# Tuning a minibinder against a cupin-family mannose-6-phosphate isomerase

Target sequence: MNIQVVNFEEKFAMISELHSYKVIAQMNDCHFKLVRMKREFIWHSHPETDEVFMIIDGSMQIDLRDRTLTLKQGEMVVIPKGIEHKPSSREECKILLIEPAGTINTGNAGGNLTDVELEWI

Starting binder, 84 residues: QPNKPEEEYTPEEKKAALKENFGWMAEALDKGYGSEAAFYAMLIFAYGGTPDQIIDFAKKEAESANLKEREYYQKFIEAIEALR

Predicted structure:
């Protein structure tokens, strides 16, 4: 059994590209993923899975159809399955995502170019 | 006020978003950031762009790129061609 402490600063230093998702841990069937994001994502939803957004550094907005959520460092939200959302940030934001393994980051909007095989770091 | 989806953007909004995303895609490709470039390509599709537009743009950008950067552009062009 290999029990490893994850340091977020060290793991983010290993990620150079924006919008590149890296798995850093797994608990049961859920992956913990790090990503650096900037600018806007596409509107999407995850029909079968809930998704946690947790802000490690910076801030971001998540547009819902009826309102906009603002998240800053140290805050988190759970986006329930089926809820359409569009994340965005003016400046770079470092995010921890938690969701079941196999969840496609673009959800039902899907792109043939999105990474379907996630790298562990 | 409700947040509108990309398909409800005006032609002017789409044109501006396309221009931005093409620029960001080229910057990512210059650095060899293939996953980031692919993300911008996905947004270009969402704003009404086509694989042929991305391919034509990338070929033009590659003409002024150095030898290493041209490899990044060529790999990306091949990936986009596979979508057609």
């Amino acid at each position: 059994m290999n029990i490893q402490v994850v340091n977020f600063e060290e793991k983010f230093a290993m990620i150079s590209e924006l919008h590149s998702y890296k798995v850093i841990a797994q608990m049961n069937d859920c992956h913990f993923k790090l990503v650096r994001m900037k600018r806007e994502f596409i509107w999407h939803s995850h029909p079968e899975t809930d998704e946690v957004f947790m802000i490690i550094d910076g801030s971001m907005q998540i547009d819902l159809r009826d309102r906009t959520l603002t998240l800053k460092q140290g805050e988190m939200v759970v986006i329930p399955k089926g809820i359409e959302h569009k994340p965005s940030s003016r400046e770079e934001c470092k995010i921890l995502l938690i969701e079941p393994a196999g969840t496609i980051n673009t959800g039902n909007a899907g792109g043939n170019l999105t990474d379907v095989e996630l790298e562990w770091i | 006020q409700p947040n509108k989806p990309e398909e409800e953007y005006t032609p002017e909004e789409k044109k501006a978003a396309l221009k931005e995303n093409f620029g960001w895609m080229a910057e990512a490709l210059d650095k060899g950031y293939g996953s980031e470039a692919a993300f911008y390509a996905m947004l270009i599709f969402a704003y009404g762009g086509t694989p042929d537009q991305i391919i034509d743009f990338a070929k033009k950008e590659a003409e002024s790129a150095n030898l290493k950067e041209r490899e990044y552009y060529q790999k990306f062009i091949e990936a986009i061609e596979a979508l057609r």

The site on this mannose-6-phosphate isomerase is mostly loops. The binder's N-terminal loop lies by target Trp43, Asp63 to Thr68 and Lys86. Its helix 2 runs along target Glu17 to His19 and Arg39 to Ile42, while helix 4 reaches target Leu113.

Nobody has measured binding here: every structure and outcome is a model's prediction. Each mutant is built on and compared with the best design so far, the baseline.

## The N-terminal loop and helix 2

The first mutant combines P5R and S35K. Binder Pro5 rests against target Arg65, and Ser35 hydrogen-bonds through its backbone to target Glu17. The pair is flagged as probably tighter than the baseline in the prediction. Arg5 now packs on target Trp43 and forms a salt bridge with target Glu84, while Lys35 pairs with target Asp115. Reaching these acids plausibly outweighs the repulsion from target Arg65 and Lys22. Both changes carry forward.

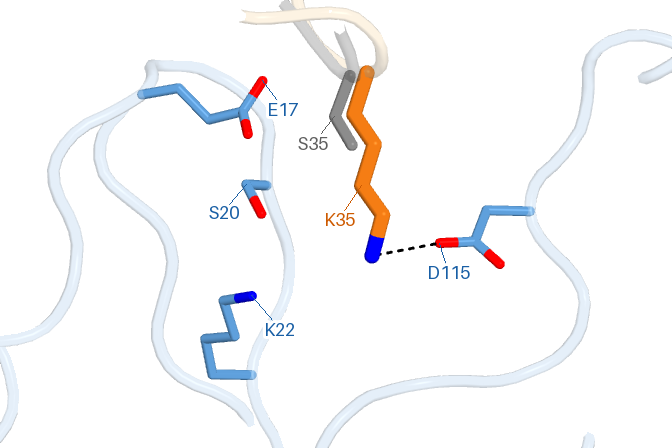
S35K near target Glu17, Ser20, Lys22 and Asp115, with the old side chain gray, the new one orange and target residues blue. Only one of the repeated predictions is pictured each time, with dashes for its possible hydrogen bonds; the discussion ignores those that don't recur across predictions.

Next come E8D and L43F. Binder Glu8 now has a salt bridge to target Arg65, and Leu43 sits against target Glu40 and Ile42. In summary, a predicted setback. The shorter Asp8 loses its partner, and Phe43 adds contact with target Phe41. Lost reach or excess bulk could be responsible.

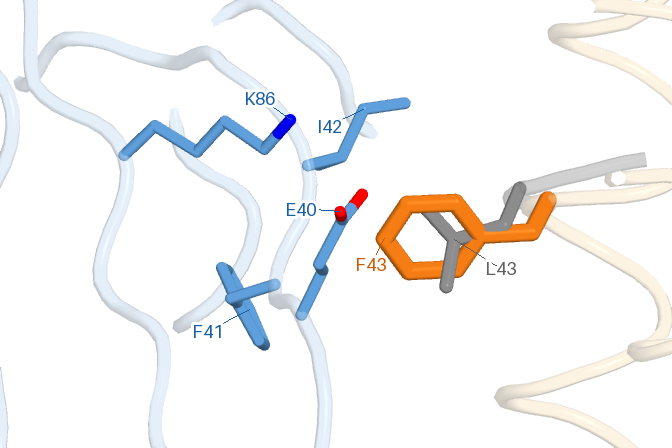
L43F beside target Glu40, Phe41, Ile42 and Lys86.

R5K, E6S and Y33Q replace binder Arg5, paired with target Glu84; Glu6, which touches target Trp43 and Lys86; and Tyr33, which covers target Ser16 and Glu17. With these, the binder is expected to bind much less tightly. Lys5 only grazes the target, Ser6 lets go, and Gln33 keeps just Glu17. Preserving the positive charge does not preserve the Glu84 bridge here.

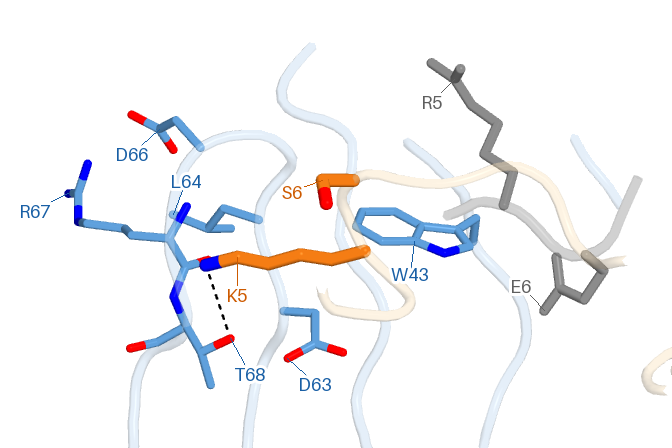
R5K and E6S near target Trp43, Asp63 and Arg67, with the old binder laid onto the new pose.

N3D and M42A alter binder Asn3, hydrogen-bonded along target Leu64 to Thr68, and Met42, which lies against target Thr106 and Leu113. The modelled complex is about as stable as before. Asp3 finds a salt bridge with target Lys86, while Ala42 hardly reaches the surface. A gain may be offsetting a loss.

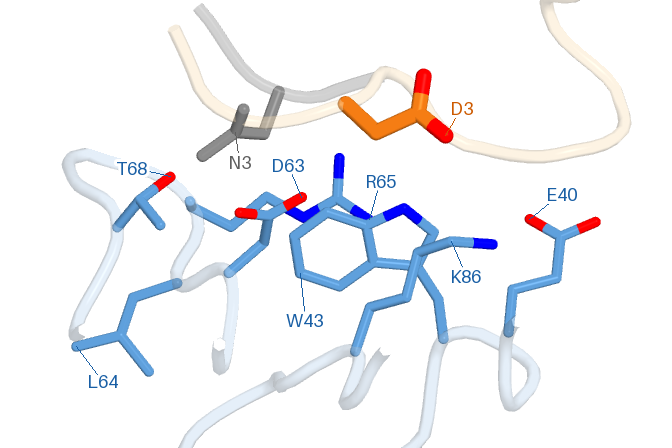
N3D among target Trp43, Asp63, Arg65 and Lys86.

N3S and M42I replace the same hydrogen-bonding asparagine and packed methionine. The predicted outcome is no real change in binding. Binder Ser3 bonds to target Asp63, and Ile42 meets the target's own Ile42 and Leu113. The Glu8 bridge disappears, as in the previous mutant, so it seems dispensable.

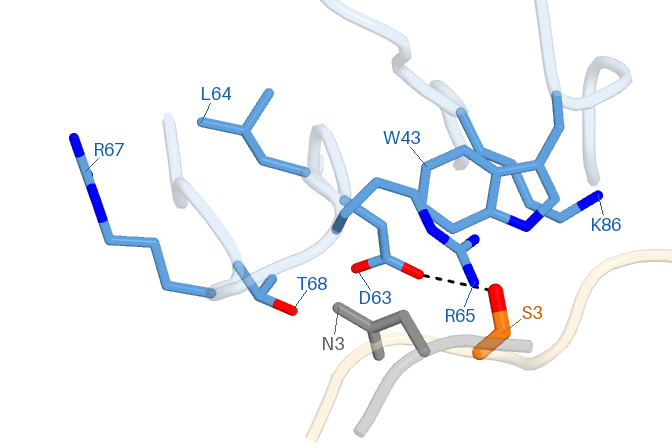
N3S near target Trp43, Asp63 and Lys86.

## Helix 2 and its flanking contacts

E8D, Y33I and I80V affect the binder's bridge to target Arg65, its ring on target Ser16 and Glu17, and its helix 4 contact with target Leu113. The model flags this as probably looser than the baseline. Asp8 and Val80 have no lasting partners, Ile33 touches only Glu17, and the binder's backbone bonds to Glu17 vanish. Smaller side chains may leave helix 2 less well seated.

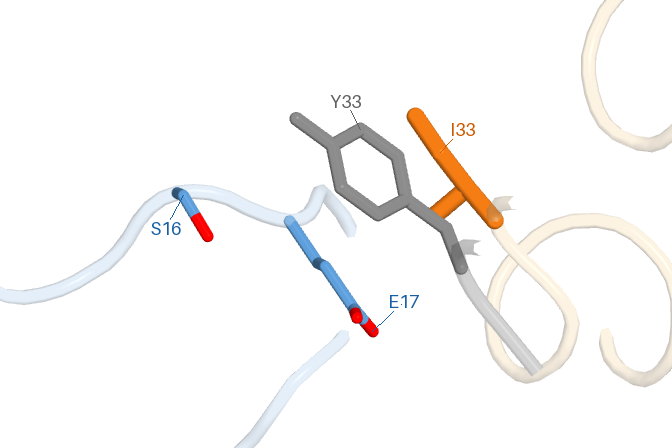
Y33I beside target Ser16 and Glu17.

E6D shortens the binder's acid at target Trp43 and Lys86, and F39M replaces a ring lying on target His19, Glu40 and Phe41. The prediction amounts to a neutral change. Asp6 only brushes Trp43, but Met39 keeps His19 and Phe41 and adds target Ile42. A flexible hydrophobic chain can apparently stand in for the ring.

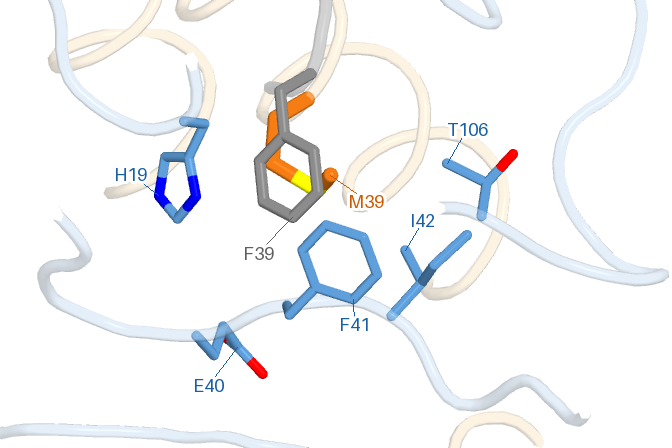
F39M among target His19, Glu40, Phe41 and Ile42.

K4R, E8S and Y47H change binder Lys4, backbone-bonded to target Trp43; Glu8, paired with target Arg65; and Tyr47, hydrogen-bonded to target Glu40. This mutant is expected to bind less tightly. None of the new residues holds a contact, and binder Asn3 loses several partners, suggesting a loosened N-terminal loop.

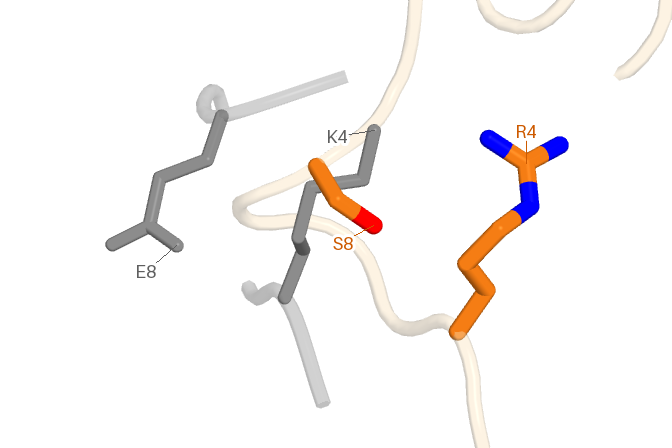
K4R and E8S, with the old binder laid onto the new pose and no target residue near enough to draw.

E36F and L43D replace binder Glu36, which bonds to target Glu17 and the Leu18 backbone, and Leu43, which rests on target Glu40 and Ile42. The pair strongly destabilizes the predicted complex, and the model cannot place the binder reliably. Phenylalanine cannot make glutamate's side-chain hydrogen bond, and aspartate brings charge to a greasy spot beside another acid. Either could be to blame.

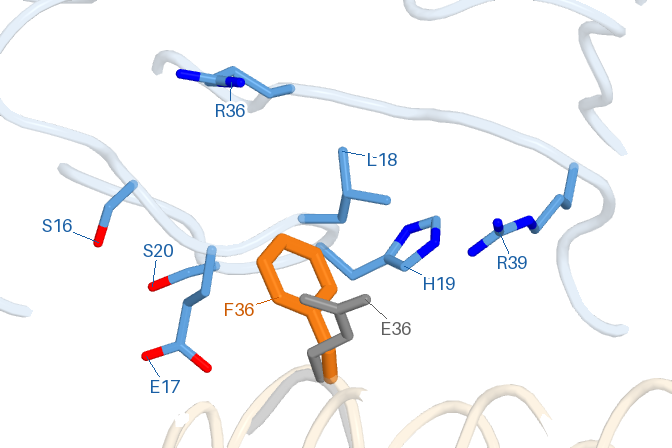
E36F near target Glu17, Leu18 and His19, with the mutant laid onto the earlier design's pose.

E6D returns with F39Y, again changing the binder's acid at target Trp43 and Lys86 and its ring on target His19, Glu40 and Phe41. The computed outcome is a loss of binding. Asp6 keeps the Lys86 bridge, while Tyr39 holds only His19 and Phe41. Since E6D is neutral alongside Met39, tyrosine looks the poorer fit, perhaps because its hydroxyl is awkward to bury.

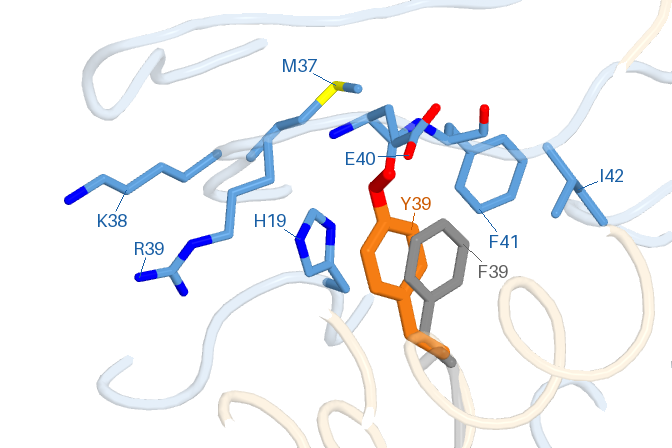
F39Y among target His19, Arg39, Glu40 and Phe41.

N3S and M42I return with L43V. The binder's old Asn3 bonds along target Leu64 to Thr68, Met42 touches target Thr106 and Leu113, and Leu43 touches target Glu40 and Ile42. This set is flagged as probably tighter in the model. Ser3 bonds to target Asp63, binder Ile42 nestles among target Phe41, Ile42, Gly110 and Leu113, and Val43 meets target Phe41 and Ile42. The first two changes are neutral by themselves, so L43V makes the difference in this setting, possibly by letting the helix settle closer. All three enter the baseline.

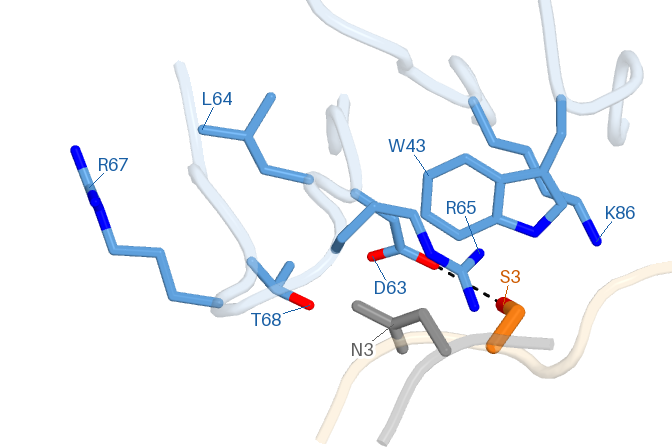
N3S near target Asp63, Arg65, Arg67 and Lys86.

## Around target Arg39, Glu17 and Leu113

Q1Y and Y40F change binder Gln1, which skims target Thr68, and Tyr40, which packs against and hydrogen-bonds to target Arg39. Overall, a predicted setback. Tyr1 stays peripheral, and Phe40 keeps the packing without the bond, making the missing hydroxyl the likelier cause.

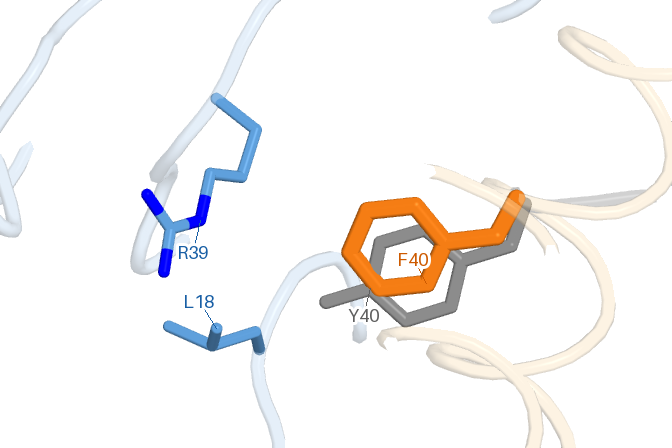
Y40F beside target Leu18 and Arg39.

Y9Q, F39H and Y40V remove three binder aromatics: Tyr9 grazing target Lys86, Phe39 on target His19, Glu40 and Phe41, and Tyr40 on target Arg39. With these, weaker binding is expected. Gln9 makes no lasting contact and Val40 scarcely reaches Arg39. His39 gains a hydrogen bond to the Glu40 backbone, which apparently cannot make up for the losses.

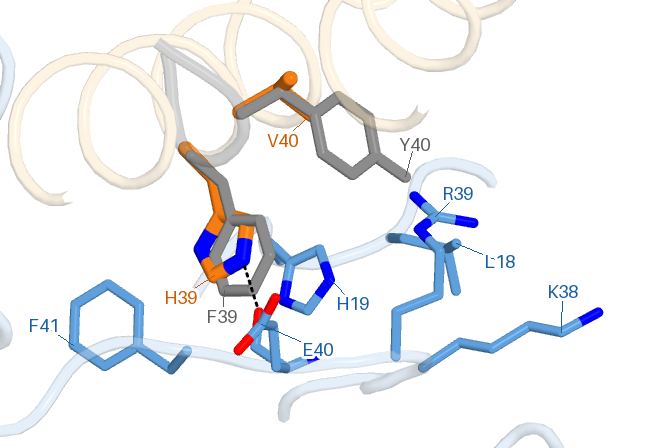
F39H and Y40V near target His19, Arg39, Glu40 and Phe41.

K35F, F39Y and Y40K alter the binder's bridge to target Asp115, its ring on target His19 and Phe41, and its bond to target Arg39. The modelled complex is severely destabilized, with no dependable binding position. Plausibly, losing the bridge and aiming a lysine at an arginine compound the poor fit of Tyr39.

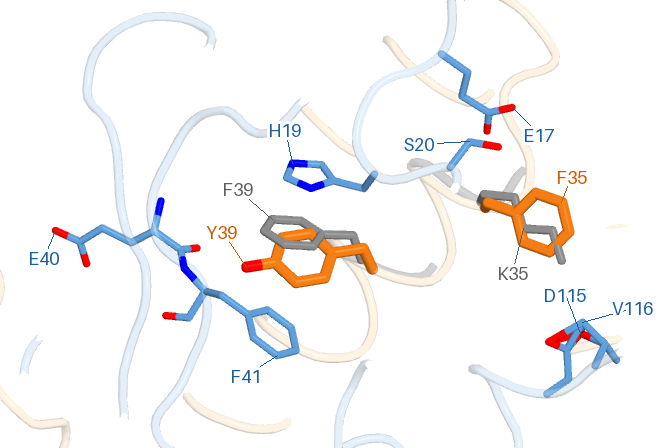
K35F and F39Y near target Glu17, His19, Phe41 and Asp115, with the mutant laid onto the earlier design's pose.

Q1V, F45M and L83Q involve binder Gln1 and Phe45, which skim target Thr68 and Leu113 respectively, and Leu83, packed against Leu113. The predicted result is essentially unchanged binding. Val1 and Met45 remain marginal, while Gln83 hydrogen-bonds to the backbone of target Asn112 and Leu113. Polar contacts seem a fair trade at this edge.

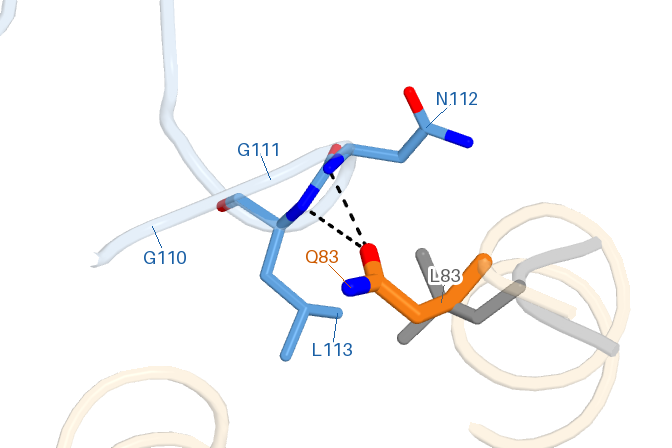
L83Q beside target Gly110, Asn112 and Leu113.

## From the N-terminal loop to the middle of helix 2

S3D, R5P and Y33K replace binder Ser3, bonded to target Asp63; Arg5, on target Trp43 and Glu84; and Tyr33, on target Ser16 and Glu17. The prediction flags this as probably far looser than the baseline. Lys33 still reaches both its partners, but Asp3 and Pro5 detach, and binder Pro2 and Lys4 lose contacts too. Asp3 is tolerated in an earlier mutant that retains Arg5, so the arginine may be anchoring the loop.

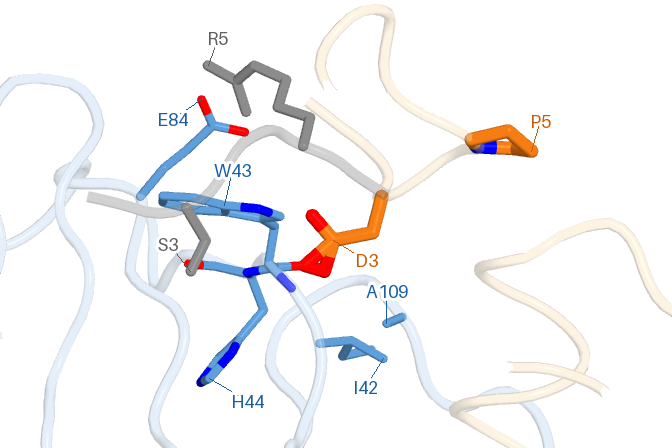
S3D and R5P near target Ile42, Trp43 and Glu84, with the old binder laid onto the new pose.

Y9F, E36M and Y47F change binder Tyr9 and Tyr47, both only glancing target Lys86, and Glu36, bonded to target Glu17 and Leu18. In sum, a large predicted setback, with no trustworthy placement of the binder. As with E36F, the side-chain bond to the Leu18 backbone becomes impossible. That makes Glu36 the main suspect, though it is never changed alone.

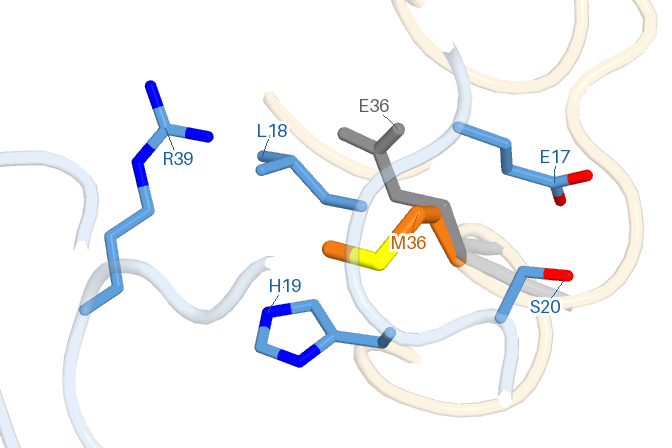
E36M near target Glu17, Leu18 and His19, with the mutant laid onto the earlier design's pose.

P2A and F39L trim binder Pro2, lying on target Asp63 and Arg67, and Phe39, on target His19, Glu40 and Phe41. The binder is then expected to hold less tightly. Ala2 only brushes target Arg65, and Leu39 keeps His19 and Phe41 without reaching target Ile42 as methionine does. Thinner packing at either position could explain it.

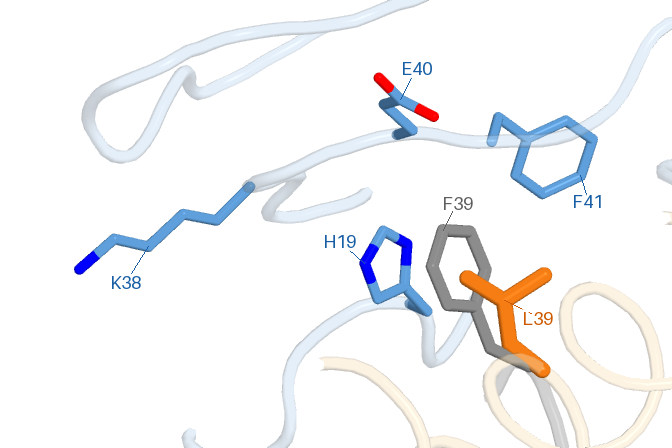
F39L among target His19, Glu40 and Phe41.

E6Y, Y33K and K35S replace binder Glu6, on target Ile42 and Trp43; Tyr33, on target Ser16 and Glu17; and Lys35, paired with target Asp115. Together they destabilize the computed complex. Tyr6 keeps Trp43 but loses Ile42, Lys33 gives up the ring packing on Ser16, and Ser35 cannot bridge to Asp115. Each loss may contribute.

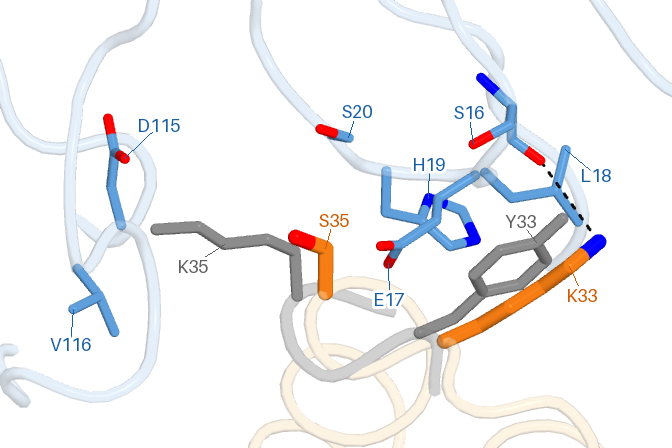
K35S and Y33K near target Ser16, Glu17, Ser20 and Asp115.

## The whole interface

The best design carries N3S, P5R, S35K, M42I and L43V. It is predicted to bind far better than the starting binder, with a confidently modelled interface.

Final sequence: QPSKREEEYTPEEKKAALKENFGWMAEALDKGYGKEAAFYAIVIFAYGGTPDQIIDFAKKEAESANLKEREYYQKFIEAIEALR

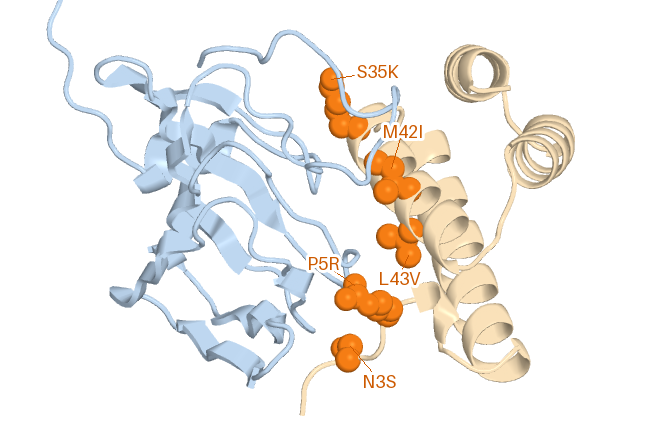
The final complex, with the target pale blue, the binder pale orange and the side chains that differ from the start as orange spheres.

The predictions favor a hydrophobic middle on helix 2, facing target His19, Phe41, Ile42 and Leu113. That means phenylalanine or perhaps methionine at binder position 39, with isoleucine at 42 and a compact valine at 43. Around it they favor well-matched polar partners: binder Arg5 for target Glu84 and Trp43, Lys35 for target Asp115, Glu36 for the target Leu18 backbone, and Tyr40 for target Arg39. Tyr33 also looks worth keeping over target Ser16 and Glu17. Binder positions 1, 3, 45 and 83 appear more forgiving.

Most of this rests on combined changes, but the predictions argue against hydrophobic residues at binder position 36, polar rings at 39, bulk or negative charge at 43, and giving up Arg5, Lys35 or the Tyr40 hydroxyl.